# Nanobody design against a Micrococcales thioredoxin family protein

The target was a thioredoxin family protein from Micrococcales.

Target sequence: MSEHTLTVLLVPDCPHAAHALDLAQQALVAIGLNATIETLEINDQAQADRLQFAGSPSFHLDGTDLFPTNSPPAIACRVYPTTAGLSGTPDLRDLTDALNAASH

Starting nanobody, numbered sequentially along the chain: QVQLQESGGGLVQAGGSLRLSCVASGRALSELWNVWFRQAPGKERKFVAAIHGDRTYYAESVKGRFTISRDNAKNTVHLQMNSLKPEDTAVYYCHSYDISENRNYWGKGTQVTVSS

The predicted pose of the binder on its target:
Amino acid sequence: MSEHTLTVLLVPDCPHAAHALDLAQQALVAIGLNATIETLEINDQAQADRLQFAGSPSFHLDGTDLFPTNSPPAIACRVYPTTAGLSGTPDLRDLTDALNAASH
Amino acid sequence: QVQLQESGGGLVQAGGSLRLSCVASGRALSELWNVWFRQAPGKERKFVAAIHGDRTYYAESVKGRFTISRDNAKNTVHLQMNSLKPEDTAVYYCHSYDISENRNYWGKGTQVTVSS
């Protein structure tokens, strides 16, 4: 059985950090995925470039962004489209769908 | 606090074009994310395009056909829709998002109908 790593990438003082971590936990429970959640703070552009960091928060499963984008790497807030408008975090359904697609 | 009013919807044949406008009052649109969403009958509301600062973003289904732009002097966002398809039929909503306060504003929507 393979263990996965779900990384929540954040800028310092990201106002969405707690909600993003809660969503990550809820999504893993919802699909029954065996994964460790970790956080990674992104605080310089070289790090953002190296990790292809598209803004805070980002969700990477085993190093791959669950919401692929052509946006250049940046130390900035990330926005997610949801059925209720733009948000600083994805809908739980979108995160669970992305996790399912990436882990199977 | 922010009021949004769409205009420019209507009936058009496939292959045609429409230009939607959204006029805002209460705040400058340059301070916000400016977004178009659409909702087809019986479907969820879906993202179409956004503009923030000098960057634009598009749903894959509209890339190359739709163009979002902002006129700061008139506090207006536009959506130029070219090469329209019946699948583009929906109510189009103007949406503004204040990321710093996590606050959403919505217009009432304008109907776009594309006939084959």

All structures and binding effects described here were predicted by computation, and none was measured.

## The CDR loops along the target's V79 to G88 stretch

Trial 1 made the edit Y97->L in CDR3. The tyrosine had rested against the target's V79, L86 and S87 and hydrogen-bonded to the backbone of G88. The edit was predicted to weaken binding sharply, and the starting design remained the baseline. The variant could not be placed reliably on the target. Leucine has neither the ring nor the hydroxyl, so it probably could not replace the tyrosine's combination of broad packing and polar anchoring.

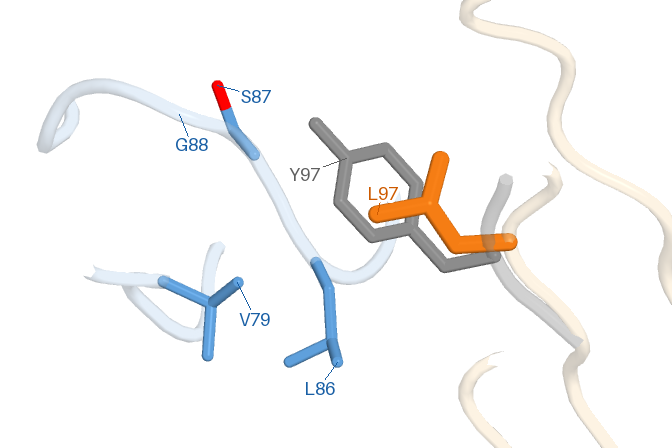
Y97->L overlaid on the earlier pose near target V79, L86, S87 and G88, with the old side chain gray, the new one orange and target residues blue. Each close-up shows one of several predicted models, with close polar atoms joined by dashes; the discussion ignores those that don't recur across predictions.

Trial 2 combined R55->K and Y57->A in CDR2 with I99->L in CDR3. R55 had lain against the target's P72, Y57 had grazed S71, and I99 had contacted C77 and V79. Together the edits were expected to hurt, and they were dropped. No dependable binding arrangement emerged, leaving no contacts to show which edit was responsible.

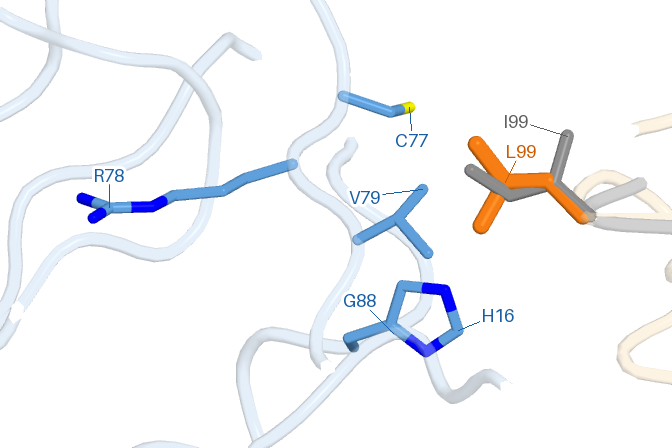
I99->L beside target H16, C77, R78, V79 and G88.

Trial 3 paired V35->H in CDR1 with Y57->F. The valine had sat against the target's L86, while the tyrosine only brushed S71. Predicted binding weakened greatly, so the baseline stood. The variant's position on the target was again uncertain. A larger, polar histidine may have fitted poorly beside the leucine, although its effect could not be separated from that of Y57->F.

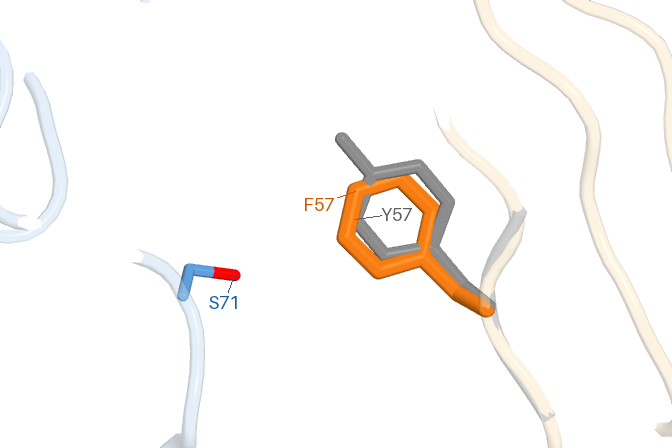
Y57->F overlaid on the earlier pose, next to target S71.

Trial 4 changed that same L86 contact alone, with V35->A. This was predicted to strengthen binding and became the baseline. The alanine itself hardly reached L86, but the binder's F37, F47 and H95 all gained packing against it. Removing the valine's branches apparently let the target's leucine settle among these rings, so a smaller side chain gave a better fit.

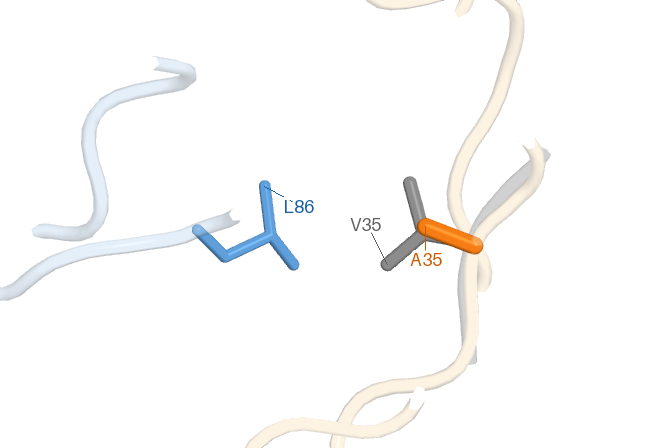
V35->A beside target L86.

## CDR3 and its neighbours, from target H16 to L86

Trial 5 introduced N102->D in CDR3, where the asparagine had made only glancing contact with the target's G88. The edit was expected to help and was carried forward. The aspartate lay lightly against the target's H16 instead. A carboxylate can pair favorably with histidine, especially a protonated one, but so faint a contact made this explanation tentative.

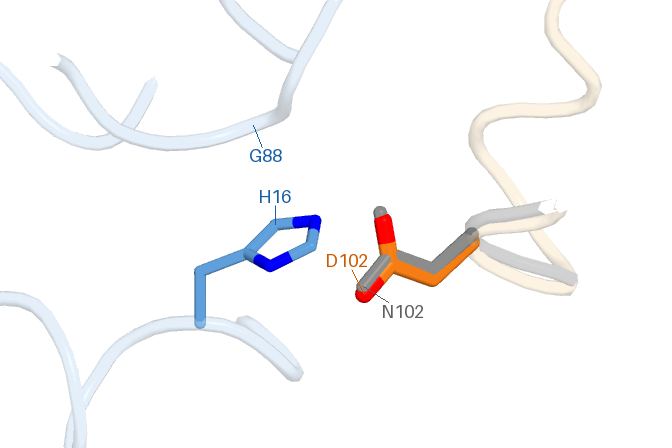
N102->D with target H16 and G88.

Trial 6 tested Y97->N, replacing the tyrosine that spanned the target's V79, L86 and S87 and bonded to G88. It was predicted to weaken binding severely and was discarded. The asparagine formed a hydrogen bond to the backbone of L86 but kept none of the tyrosine's packing. The binder's I99 also left C77 for L86 and S87. A new polar contact seemed poor compensation for losing the ring.

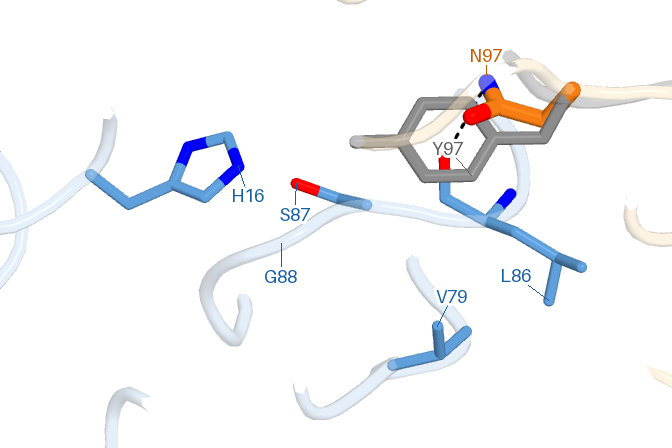
Y97->N among target H16, V79, L86, S87 and G88.

Trial 7 brought together A50->L in CDR2 with I99->W and N104->S in CDR3. A50 had no consistent partner, I99 had touched the target's C77 and V79, and N104 had skimmed A84, G85 and L86. The combination was predicted to strengthen binding, and all three edits entered the baseline.

L50 now pressed on the target's L86, which the binder's W33 no longer did, while S104 kept only a faint L86 contact. W99 covered the target's C14, P15, H16, S56 and C77. Its backbone hydrogen-bonded to H16, and it also bonded to the backbone of R78. The broad indole plausibly bridged loops that isoleucine could not span, but this trial alone could not apportion the credit.

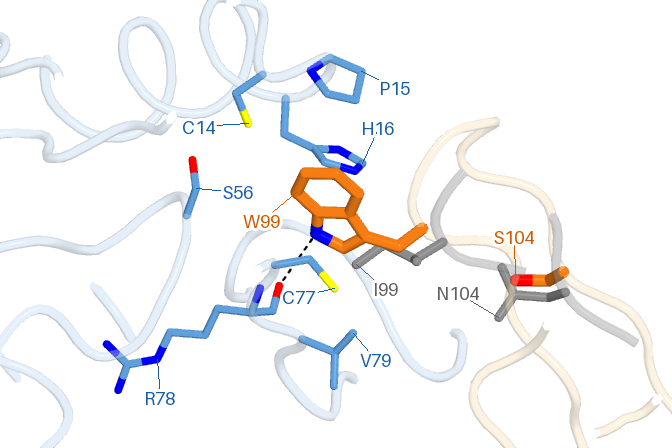
I99->W and N104->S, shown with target C14, P15, H16, S56, C77, R78 and V79.

Trial 8 made the edit D102->T, at an aspartate that by then sat firmly against the target's H16. Threonine was expected to hurt, so the aspartate stayed. The new residue still touched H16, and contact alone therefore did not explain the difference. Since aspartate had fared better than both neutral residues tried here, its negative charge was the likely advantage.

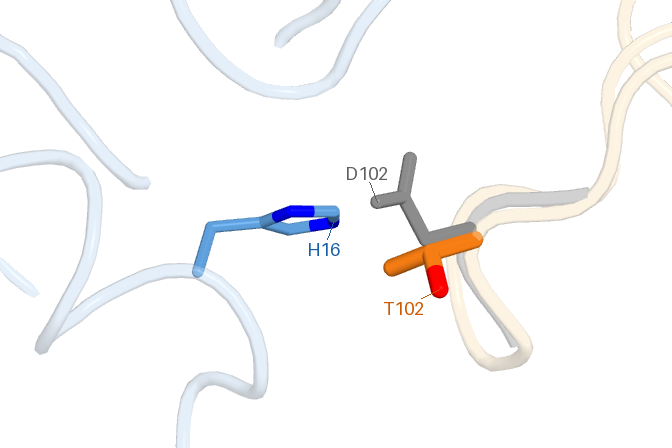
D102->T next to target H16.

Trial 9 combined L50->S with Y97->N. Both original residues had contacted the target's L86, and Y97 had also engaged V79, S87 and G88. The pair was predicted to weaken binding drastically and was set aside. No trustworthy pose was found. Two small polar residues probably left the target's leucine poorly covered, but Y97->N had already been damaging alone, so the cost of the serine remained unknown.

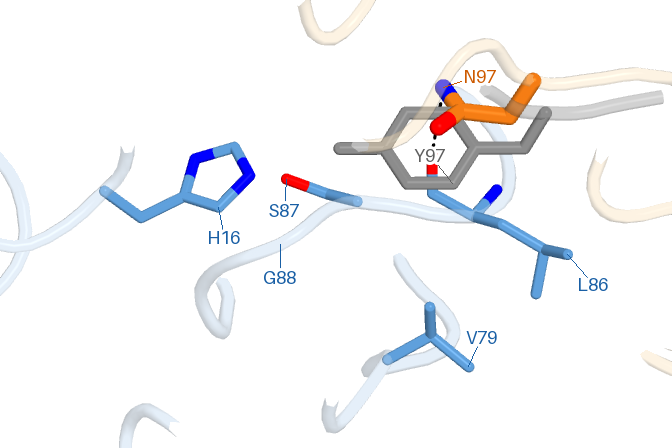
Y97->N in the vicinity of target H16, V79, L86, S87 and G88.

Trial 10 applied A28->S and A35->V in CDR1, along with W99->S. A28 had no lasting target contact, A35 now met L86, and W99 covered the patch around C14, H16 and C77. These edits were expected to hurt badly, and none was kept.

S28 stayed clear of the target, and S99 only grazed H16. V35 touched L86, but the binder's F37 and F47 lost their hold on it, while W33 regained L86 and the framework's E44 met the target's T83. Both losing the indole and crowding L86 probably contributed.

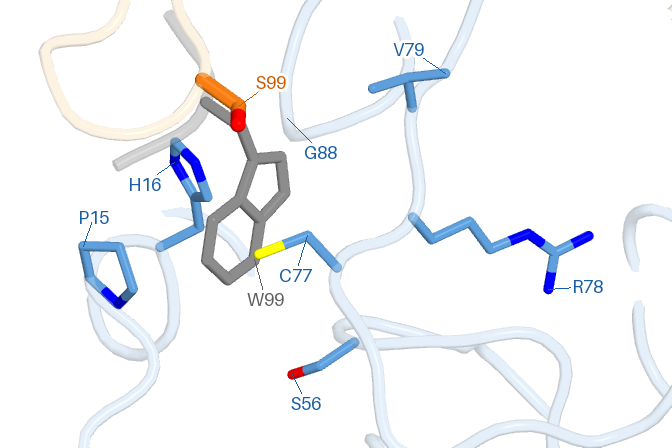
W99->S with target P15, H16, S56, C77, R78, V79 and G88.

## The rim of the L86 pocket and the C77 patch

Trial 11 made the edit L50->F, at a leucine that bore on the target's L86. Predicted binding was essentially unchanged, and the baseline kept leucine. Phenylalanine maintained the L86 contact and also reached V79. The position appeared to accept either hydrophobic side chain, and the extra contact brought no evident gain.

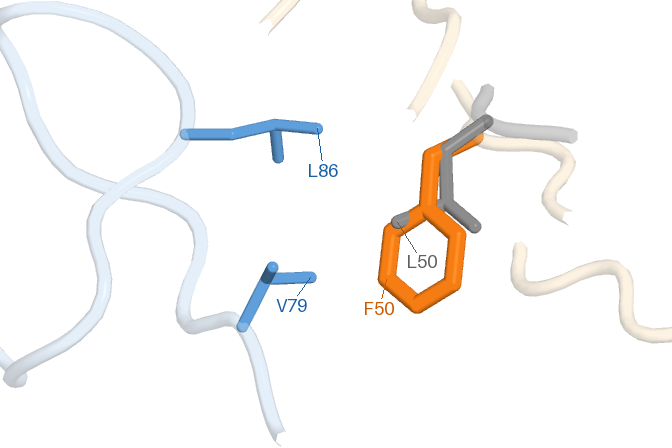
L50->F beside target V79 and L86.

Trial 12 tested S104->N, where the serine had barely reached the target's L86. Restoring asparagine was predicted to weaken binding, so serine was retained. N104 brushed A84, G85 and L86 without settling against them. This reversal supported a contribution from serine in trial 7, perhaps because a small residue fitted this edge more easily, though the light contacts gave no clear cause.

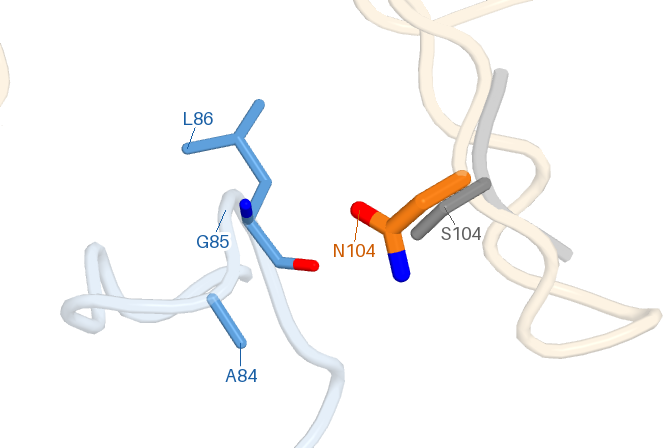
S104->N near target A84, G85 and L86.

Trial 13 combined A35->V, R55->D and W99->E. A35 had touched the target's L86, R55 had only skimmed P72, and W99 had spanned the C14 to H16 segment, S56 and C77 while bonding to R78. The set was expected to hurt considerably, leaving the baseline intact.

D55 found no stable partner, and E99 kept only C77. With valine back, the binder's F37, F47 and L50 lost L86, although W33 regained it. This echoed trial 10 and again suggested crowding. A charged glutamate also seemed a poor substitute for the indole, but no single edit could be blamed.

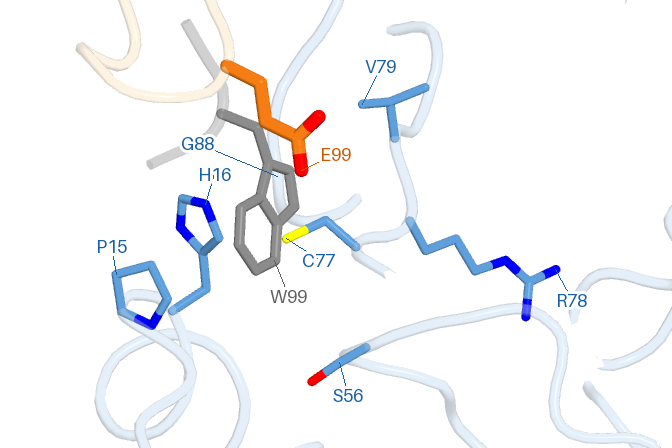
W99->E with target P15, H16, S56, C77, R78, V79 and G88.

Trial 14 paired W33->F in CDR1 with Y57->I in CDR2. W33 had leaned on the target's V79, whereas Y57 no longer had a regular partner. The pair was predicted to strengthen binding and formed the new baseline. F33 lay against both C77 and V79, and I57 lightly touched S71. The smaller ring may have fitted better beside W99, though neither edit was tested separately.

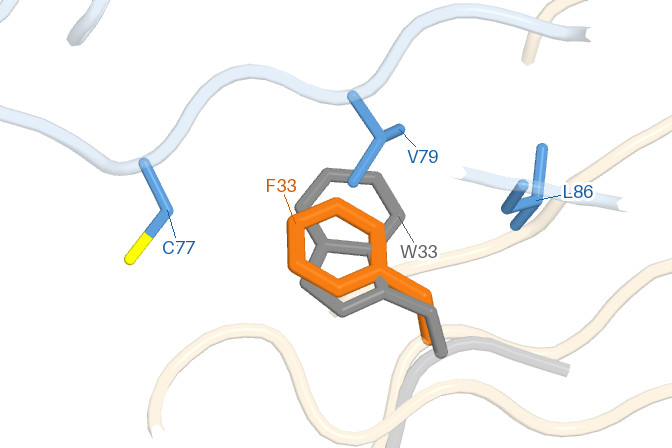
W33->F beside target C77, V79 and L86.

Trial 15 tried Y97->L on this baseline, where the tyrosine still contacted the target's V79, L86 and S87 and bonded to G88. The edit was expected to hurt and was not adopted. Leucine kept L86 and S87 but lost V79 and the G88 bond. W99 also lost its packing on the target's S56 and a hydrogen bond it had by then formed to that residue's backbone. The tyrosine thus seemed to support its neighbour as well. The penalty was milder than in trial 1, possibly because the surrounding interface held better.

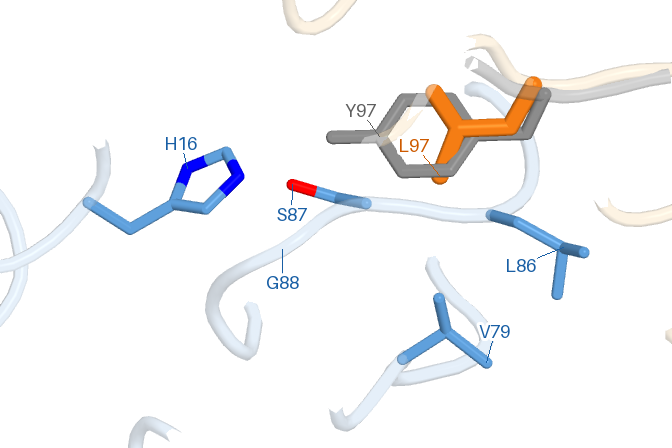
Y97->L among target H16, V79, L86, S87 and G88.

Trial 16 made the edit W99->I alone. The tryptophan had covered the target's C14, P15, H16, S56 and C77, with hydrogen bonds to H16, S56 and R78. The edit was predicted to weaken binding, so tryptophan stayed. Isoleucine retained only H16 and C77 and made none of those bonds. The binder's F33 also lost C77, and D102 lost its packing on H16. Hydrophobicity alone appeared insufficient here, and the indole's breadth and hydrogen bonding probably mattered.

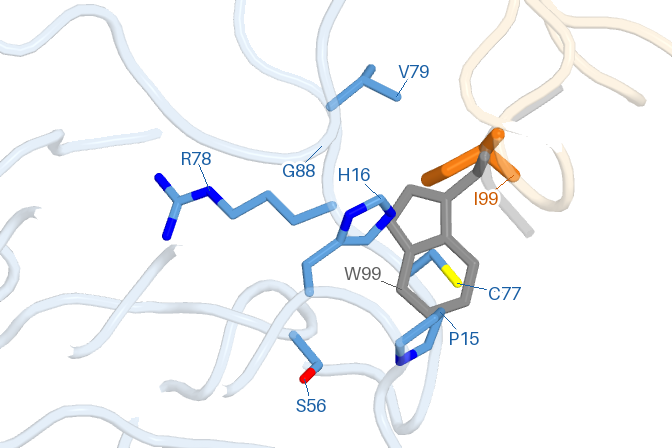
W99->I with target P15, H16, S56, C77, R78, V79 and G88.

## The whole interface

The best design was the baseline from trial 14, carrying W33->F, V35->A, A50->L, Y57->I, I99->W, N102->D and N104->S. Its interface was modelled with confidence, and it was predicted to bind far more strongly than the starting nanobody.

Final sequence: QVQLQESGGGLVQAGGSLRLSCVASGRALSELFNAWFRQAPGKERKFVALIHGDRTIYAESVKGRFTISRDNAKNTVHLQMNSLKPEDTAVYYCHSYDWSEDRSYWGKGTQVTVSS

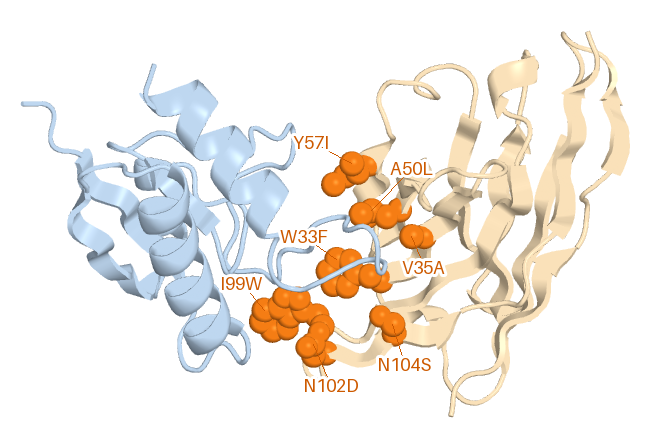
The final complex, with the target pale blue, the binder pale orange and side chains that differ from the start as orange spheres.

The predictions favored enclosing the target's L86 in a roomy, largely hydrophobic pocket. Alanine at binder position 35 left space for F37, F47 and H95 to close around it, with leucine or phenylalanine at 50 alongside. H95 also hydrogen-bonded to the L86 backbone, and the framework's W106 rested on G85. Tyrosine was preferred at 97, where it joined packing on V79, L86 and S87 to a bond with G88.

At the neighbouring target patch, the predictions favored tryptophan at binder position 99 to bridge C14, P15, H16, S56 and C77, and aspartate at 102 beside H16. Serine suited the edge at 104. Phenylalanine at 33 covered C77 and V79, though its benefit was seen only together with I57. The changes to avoid were added bulk at 35, loss of the aromatic side chain at 97 or 99, loss of the charge at 102 and a return to asparagine at 104.